# Substitutions in a minibinder modelled against acylphosphatase

The binder covered a surface of Lactobacillaceae acylphosphatase formed by a β-strand and the helix beside it, where exposed backbone and hydrophobic side chains lay among charged residues. All structures and binding outcomes described here came from computation, and none was measured experimentally.

Target sequence: MLNYLILVSGRVQGVGFRYFTWQLAKDAGLMGTVRNLDDGRVEIVAQGPAKALRQFLFSIKAGPSPYAKVTKVQVKEQNLADFSSFEITN

Starting minibinder (93 residues): NNNEDADDNENEPVIYEFDKDDPKMNPVLMLVIMLAESEDKEAKKLVRRQKRLQRRLQRAKDDPKKRKKIKKKQIKAGKKLQRAKEKLEAAAQ

The two are predicted to dock like this:
């Protein structure tokens, strides 16, 4: 079990990126959150098995569609937290 | 001997940065993530080296010349990490 703080830069707000992330995380059995930041980035906290997180990260880097353009992804490992679901929080 | 290794702080978080404009680094950073949980002694040593270099890179955020030198070291050391991955995959067949 690992926890990643993931910060996604590019054209990622207002293009369905949070919905894509939420669906991807649910399909992978991951817990956590996704939200827009005031600086234009998307913040993801994702917790789950290491293999699922690596596959999730690959999909986030590739992005959901031509309308969303991921230019940079920052990944920081965090301590495990208590999650019961994966939610969009703003 | 490199005094920058003596300045290393294992409590400093490692931040992996996947940047479209720096494509040679992305495979190296992904290898570090893929092998971070390996029990193989050589893979663990190579991952630890990559994490130290990544922390040095983070501390050099205002020095592009130093950052370029550190990235070259990470890419060079990444070749060993790639070979370690291939050896482990072959042994698992």
């Amino acid at each position: 079990m690992l926890n990643y703080l993931i910060l996604v830069s590019g054209r990622v707000q207002g293009v369905g990126f949070r919905y894509f992330t939420w669906q991807l995380a649910k399909d992978a059995g991951l817990m956590g959150t996704v939200r827009n930041l005031d600086d234009g980035r998307v913040e993801i906290v994702a917790q789950g098995p290491a293999k699922a997180l690596r596959q999730f990260l690959f999909s986030i880097k590739a992005g959901p569609s031509p309308y969303a353009k991921v230019t940079k992804v920052q990944v920081k490992e965090q301590n495990l937290a208590d999650f019961s679901s994966f939610e969009i929080t703003n | 001997n490199n005094n920058e290794d003596a300045d290393d702080n294992e409590n400093e978080p490692v931040i992996y940065e996947f940047d479209k404009d720096d494509p040679k680094m992305n495979p190296v950073l992904m290898l570090v993530i893929m092998l971070a949980e390996s029990e193989d002694k050589e893979a663990k040593k190579l991952v630890r080296r990559q994490k130290r270099l990544q922390r040095r890179l983070q501390r050099a955020k205002d020095d592009p010349k130093k950052r370029k030198k550190i990235k070259k070291k990470q890419i060079k050391a990444g070749k060993k990490l790639q070979r370690a991955k291939e050896k482990l995959e072959a042994a698992a067949q």

Initially, the binder's first strand paired with the target strand, with Tyr16, Phe18 and the following loop's Lys20 making backbone hydrogen bonds to target Val75, Val73 and Thr71, respectively. Binder Ile33 and Met34, in the first helix, met target Leu57 and Arg54. Each variant was made from, and compared with, the current lead, which at first was the starting design.

## 1. Glu17Ala + Glu37Asp

Glu17Ala + Glu37Asp yielded a binder predicted to grip the target far less firmly than the starting design. Binder Glu17, on the strand, had formed a salt bridge with target Lys72, and loop residue Glu37 had rested against target Leu2 and Ala50. The variant could not be placed reliably, so neither substitution could be singled out.

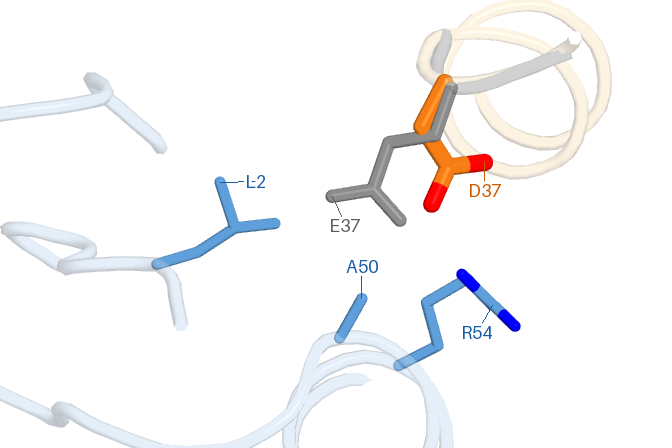
Glu37Asp overlaid on the starting pose, with the old side chain in gray, the new one in orange and target Leu2, Ala50 and Arg54 in blue. Dashes in these pictures mark polar contacts in a single prediction; only those that persist from model to model count as bonds in the text.

## 2. Asp19Ser

On this prediction, Asp19Ser would leave binding about the same. Either side chain at this strand position only grazed target Thr71 and Lys72, suggesting that the negative charge contributed little. The lead was unchanged.

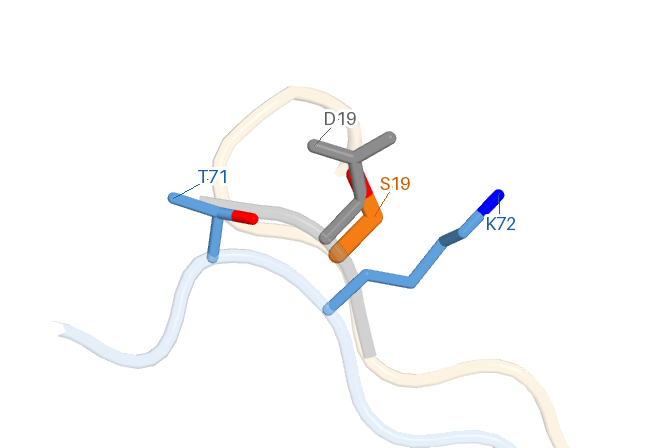
Asp19Ser beside target Thr71 and Lys72.

## 3. Glu17Gln + Phe18Tyr + Lys20Arg + Glu37Asp

Predicted binding under Glu17Gln + Phe18Tyr + Lys20Arg + Glu37Asp was severely impaired. The set removed the charge facing target Lys72 and added a hydroxyl to the ring that had lain against target Lys61, Val73 and Val75. No dependable pose emerged to show which change mattered.

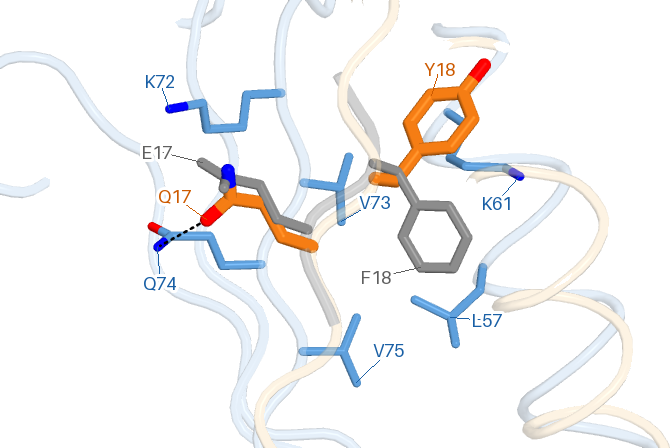
Phe18Tyr and Glu17Gln near target Leu57, Lys61 and Lys72 to Val75.

## 4. Val14Ile

Val14Ile gave a binder expected to hold the target about as firmly as the current lead. Both residues, early in the strand, merely brushed target Val75, Lys76 and Glu77, so the extra carbon apparently had little to engage. Binder Phe18 gained contact with target Leu57, but the variant was not retained.

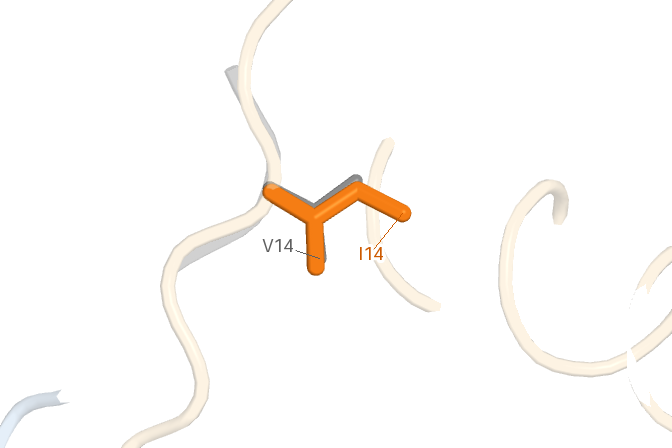
Val14Ile, with no target residue near enough to be drawn.

## 5. Glu17Ser + Lys20Val

By this prediction, Glu17Ser + Lys20Val would strengthen binding, and the variant became the current lead. Binder Ser17 gave up the salt bridge to target Lys72 and made only glancing contacts. Val20 preserved the packing and backbone hydrogen bond with target Thr71, while binder Phe18 reached target Leu57. The salt bridge thus seemed dispensable. Removing Lys20's positive charge near a lysine-rich surface may have helped, although the two substitutions were not separated.

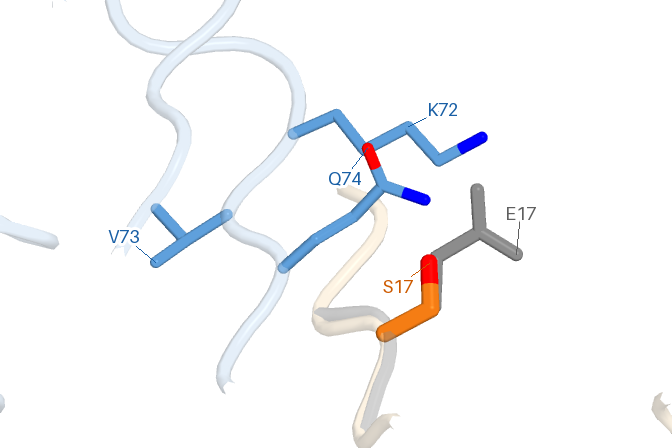
Glu17Ser beside target Lys72, Val73 and Gln74.

## 6. Ile33Val

Modelled binding under Ile33Val was impaired. Binder Ile33, in the first helix, had packed against target Arg54, and the smaller valine touched Tyr4, Arg54 and Leu57. Binder Glu37 gained contacts with target Met1, and binder Lys51 a salt bridge with target Glu77. However, binder Phe18 and Met30 both lost target Leu57, suggesting that the shorter side chain unsettled the hydrophobic core of the interface.

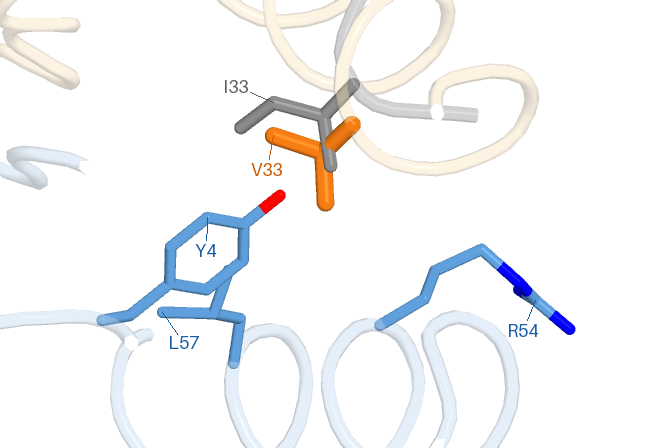
Ile33Val among target Tyr4, Arg54 and Leu57.

## 7. Ser17Val

Ser17Val produced a binder predicted to grip the target much more firmly, and it replaced the current lead. Where serine had scarcely touched the target strand, valine packed against its Lys72 and Gln74. Binder Glu37 also picked up contact with target Ala50. A β-branched residue favors strand geometry, and valine's methyl groups probably suited the aliphatic stems of these two polar side chains.

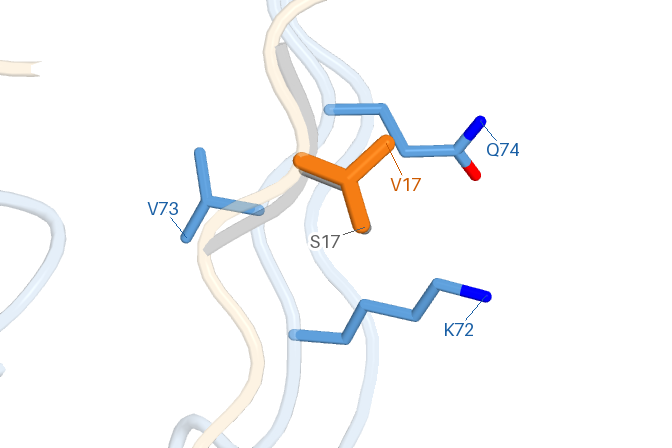
Ser17Val facing target Lys72, Val73 and Gln74.

## 8. Val17Leu + Met34His

In this model, Val17Leu + Met34His would weaken binding. Binder Leu17 kept target Gln74 but lost Lys72. In the helix, His34 still packed against target Arg54 and added a hydrogen bond to it. Further contacts, from binder Ile15 to target Gln74 and binder Glu37 to target Met1, did not compensate. Loss of β-branching was a plausible cause, though the histidine could also have contributed.

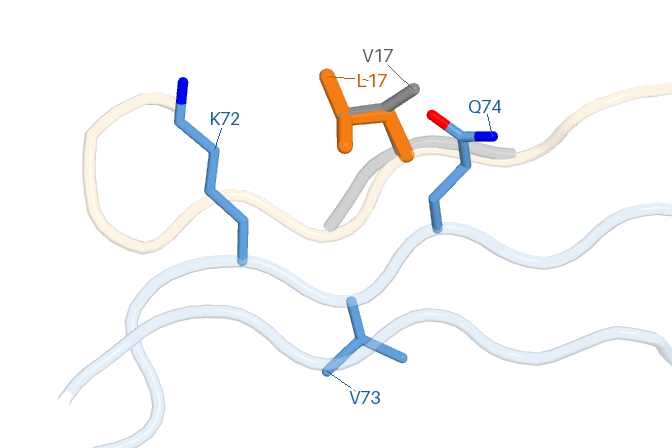
Val17Leu beside target Lys72, Val73 and Gln74.

## 9. Val14Tyr + Phe18Tyr

Computed binding under Val14Tyr + Phe18Tyr was greatly impaired. Unlike the peripheral valine, binder Tyr14 reached target Leu5, Leu7, Gln74 and Lys76. Tyr18 kept target Lys61 and Val73 but exchanged Val75 for Val70 and Thr71. The backbone hydrogen bond to target Val75 passed from binder Tyr16 to Ile15, and binder Glu12 approached the like-charged target Glu77. Together, these shifts suggested distorted strand pairing.

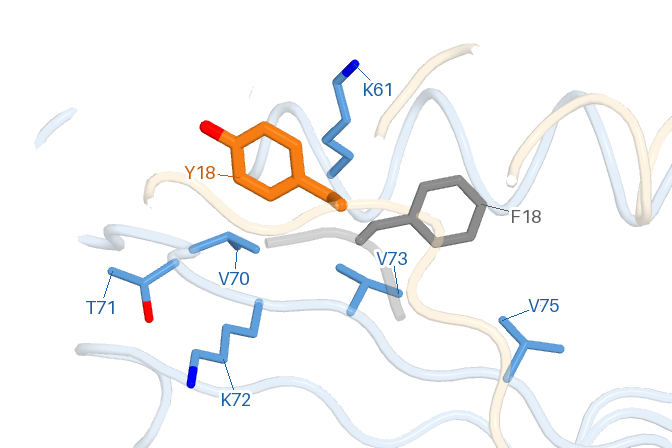
Phe18Tyr with target Lys61, Val70 to Val73, and Val75.

## 10. Val17Phe + Glu37Leu

Val17Phe + Glu37Leu yielded a binder expected to hold the target far less firmly than the current lead. Binder Phe17 touched target Gln74 but, like leucine earlier, lost Lys72, while binder Ile15 gained Gln74. In the loop, Leu37 retained target Leu2 but lost Ala50. Greater hydrophobicity thus brought no net benefit, though either substitution might have caused the decline.

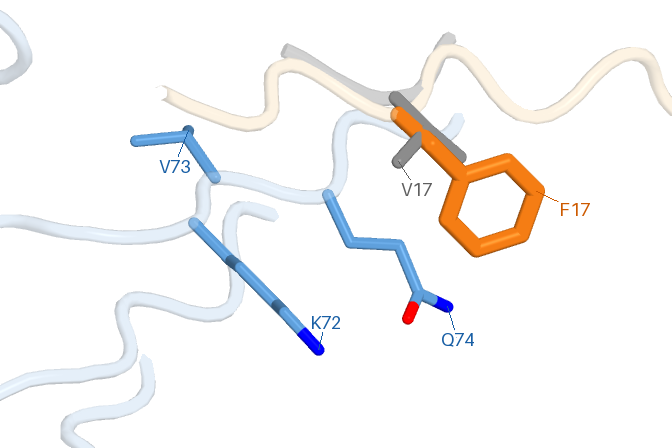
Val17Phe alongside target Lys72, Val73 and Gln74.

## 11. Ile15Thr + Asn26Asp + Glu37Asp + Lys51Arg

On this prediction, Ile15Thr + Asn26Asp + Glu37Asp + Lys51Arg would make binding stronger, and all four were carried forward. Binder Thr15 kept isoleucine's contact with target Lys76. Asp26 in the first helix and Arg51 in the second turned marginal contacts into salt bridges with target Lys61 and Glu77, respectively. Asp37 left target Leu2 but hydrogen-bonded to the backbone of Ala50, at the start of the target helix, where a carboxylate is well suited. Binder Val14 also packed against target Glu77.

The gain belonged to the set as a whole. Glu37Asp had appeared in two much weaker predictions, showing how little a combined variant reveals about one member.

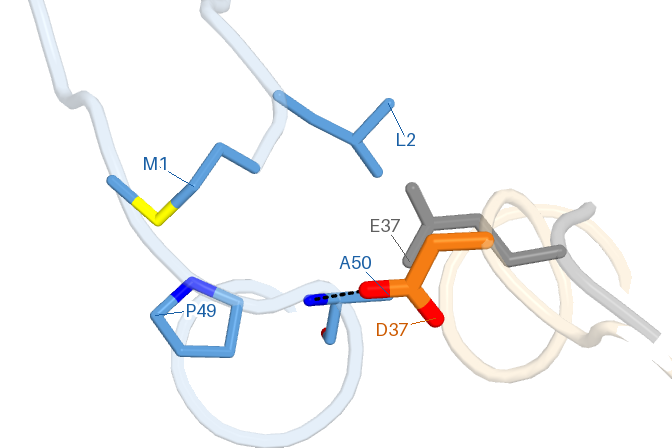
Glu37Asp near target Met1, Leu2, Pro49 and Ala50.

## 12. Pro13Gln + Phe18Ile + Asp19Ala + Val20Phe

Predicted binding under Pro13Gln + Phe18Ile + Asp19Ala + Val20Phe was sharply impaired. Binder Ile18 kept the backbone hydrogen bond to target Val73 but none of the ring's packing. Phe20 moved onto target Lys61, Val70 and Val73, abandoning the bond to Thr71, and binder Met30 lost target Leu57 and Lys61. Binder position 13 shifted from target Lys76 to Glu77, while position 19 stayed peripheral. A ring at position 20 apparently could not stand in for one at 18.

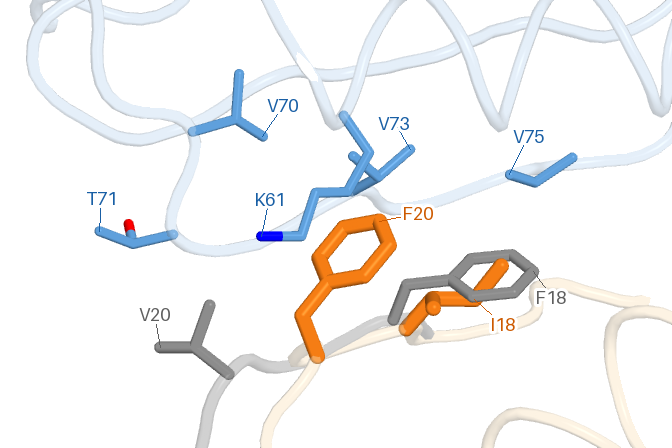
Phe18Ile and Val20Phe with target Lys61, Val70, Thr71, Val73 and Val75.

## 13. Asp26Asn

Asp26Asn gave a binder predicted to grip the target much less firmly. The neutral amide lost the salt bridge to target Lys61 and found no lasting partner. Binder Ile33 lost target Tyr4 and Leu57, and binder Pro13 lost target Lys76, although binder Asp19 and Asp37 gained target Lys72 and Arg54, respectively. Because the two side chains are nearly the same size, this single reversion pointed to the charge as an anchor for the current lead's helix.

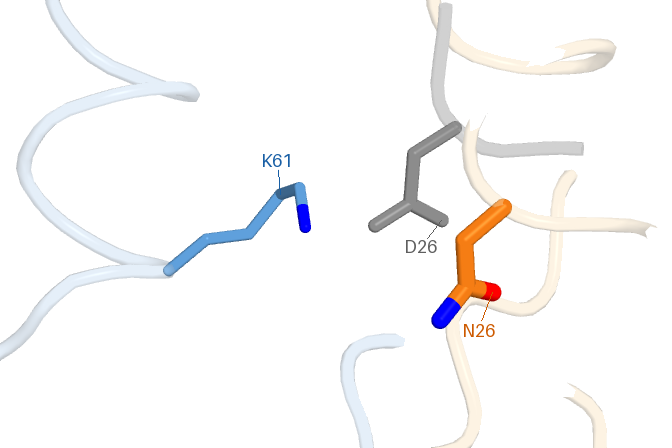
Asp26Asn opposite target Lys61.

## 14. Tyr16Val + Phe18Leu + Asp37Glu + Arg51Lys

By this prediction, Tyr16Val + Phe18Leu + Asp37Glu + Arg51Lys would make binding far weaker. The set removed both aromatic rings from the binder strand, including Tyr16, which had packed against target Val75 and Glu77 and hydrogen-bonded to the latter. It also reversed two recently adopted changes. The variant's placement was too uncertain to apportion the loss.

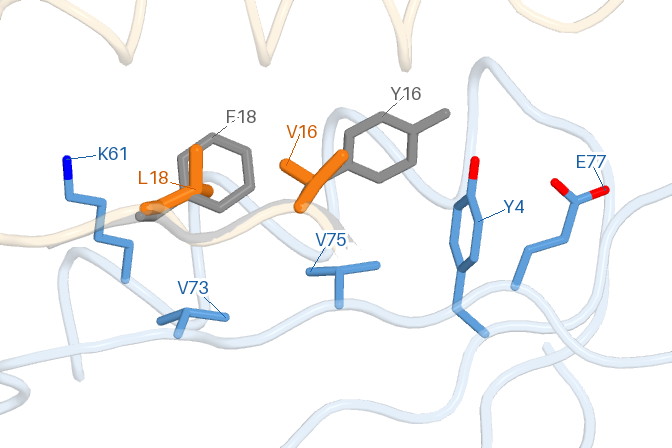
Phe18Leu and Tyr16Val near target Tyr4, Lys61, Val73, Val75 and Glu77.

## 15. Asp26Glu + Asp37Asn

Modelled binding under Asp26Glu + Asp37Asn was strongly impaired. Binder Glu26 maintained the salt bridge with target Lys61 and packed against it, whereas Asn37 lost target Ala50 and its backbone hydrogen bond, touching Leu2 instead. This made position 37 the likelier cause, although a cost from the longer glutamate could not be excluded.

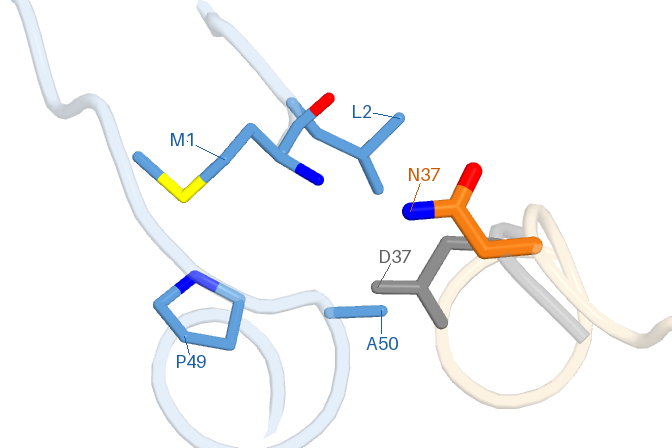
Asp37Asn beside target Met1, Leu2, Pro49 and Ala50.

## 16. Pro13Gln + Val14Arg + Tyr16Phe + Val17Ala

Pro13Gln + Val14Arg + Tyr16Phe + Val17Ala yielded a binder expected to hold the target far less firmly. The replaced residues had contacted target Lys72, Val75, Lys76 and Glu77. Losing two strand-favoring valines and the tyrosine hydroxyl may have undermined the pairing, but no trustworthy pose was available to test this.

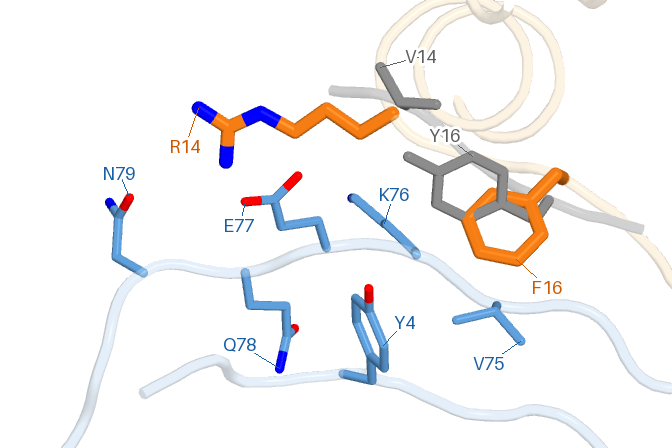
Tyr16Phe and Val14Arg near target Tyr4 and Val75 to Asn79.

## 17. Phe18Tyr + Met30Leu

In this model, Phe18Tyr + Met30Leu would greatly weaken binding. Binder Tyr18 reproduced phenylalanine's contacts. In the helix, however, Met30 had spanned target Leu57, Phe58 and Lys61, whereas Leu30 touched only Arg54, and binder Asp37 lost target Ala50. Branched leucine may have lacked methionine's reach, but tyrosine had also featured in two other much weaker predictions and remained suspect.

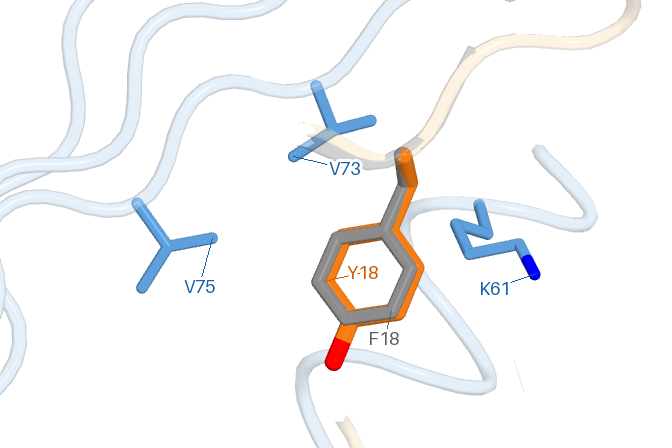
Phe18Tyr against target Lys61, Val73 and Val75.

## 18. Thr15Asp + Phe18Asn

Computed binding under Thr15Asp + Phe18Asn was severely impaired. Binder Thr15 had rested against target Lys76, and Phe18 against target Lys61, Val73 and Val75. Both replacements are polar and poor strand formers, which may have outweighed any attraction to Lys76, though no reliable arrangement of the complex was found.

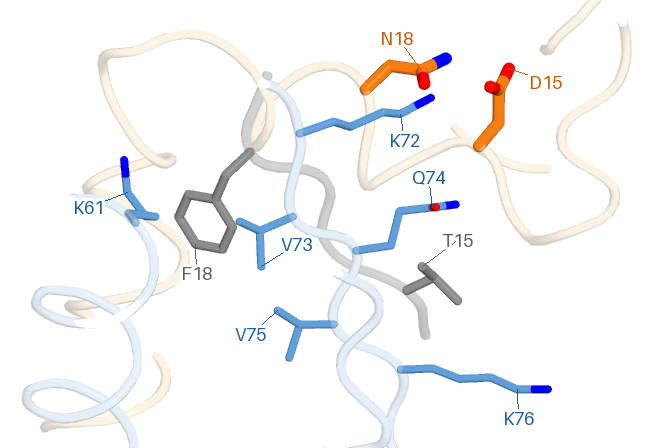
Phe18Asn and Thr15Asp overlaid on the current lead's pose, beside target Lys61 and Lys72 to Lys76.

## 19. Phe18Gln

Phe18Gln produced a binder predicted to grip the target much less firmly. Glutamine kept the backbone hydrogen bond to target Val73 but lost the packing on Lys61, Val73 and Val75. Binder Tyr16 also lost its packing on target Val75 and its hydrogen bond to Glu77, and binder Met30 lost target Lys61. This isolated change suggested that the ring supported its neighbours as well as making its own contacts.

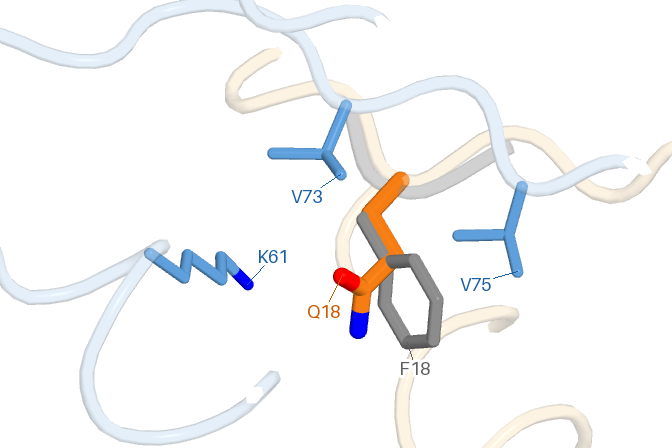
Phe18Gln with target Lys61, Val73 and Val75.

## The final design and the target's preferences

Variant 11 was the best overall, with a confidently modelled interface and far stronger predicted binding than the starting design. It differed from the start by Ile15Thr + Glu17Val + Lys20Val + Asn26Asp + Glu37Asp + Lys51Arg.

Final sequence: NNNEDADDNENEPVTYVFDVDDPKMDPVLMLVIMLADSEDKEAKKLVRRQRRLQRRLQRAKDDPKKRKKIKKKQIKAGKKLQRAKEKLEAAAQ

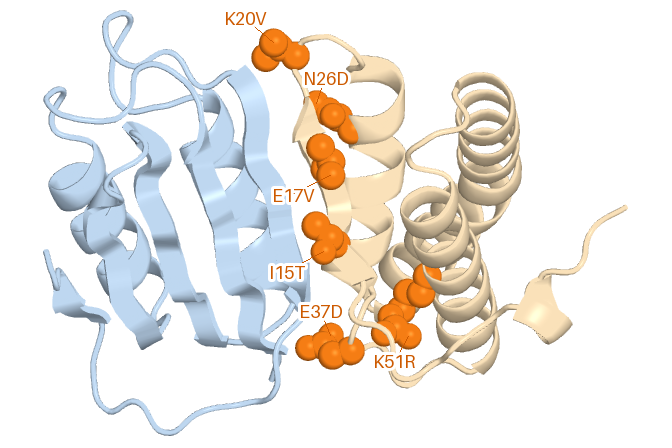
The whole final complex, with the target in pale blue, the binder in pale orange and side chains differing from the start as orange spheres.

The predictions favored a binder strand paired with the target backbone through positions 14, 16, 18 and 20. Along it, they preferred compact, β-branched Val17 against target Lys72 and hydrophobic Phe18 against target Lys61, Val73 and Val75. Every variant replacing Phe18 fared far worse, although only glutamine was tested alone. Tyr16 and the helix residues Met30, Ile33 and Met34 completed the packing, and of these only Ile33 had support from a single substitution.

Around this core, the models favored a negative charge at binder position 26 facing target Lys61 and, less certainly, Asp37 at the backbone of target Ala50 and Arg51 opposite target Glu77. Binder positions 14 and 19 tolerated modest changes. The predictions argued against losing the Phe18 ring, shortening Ile33 or neutralizing Asp26 and, more tentatively, against bulky residues at position 17 or changes that shifted the strand pairing.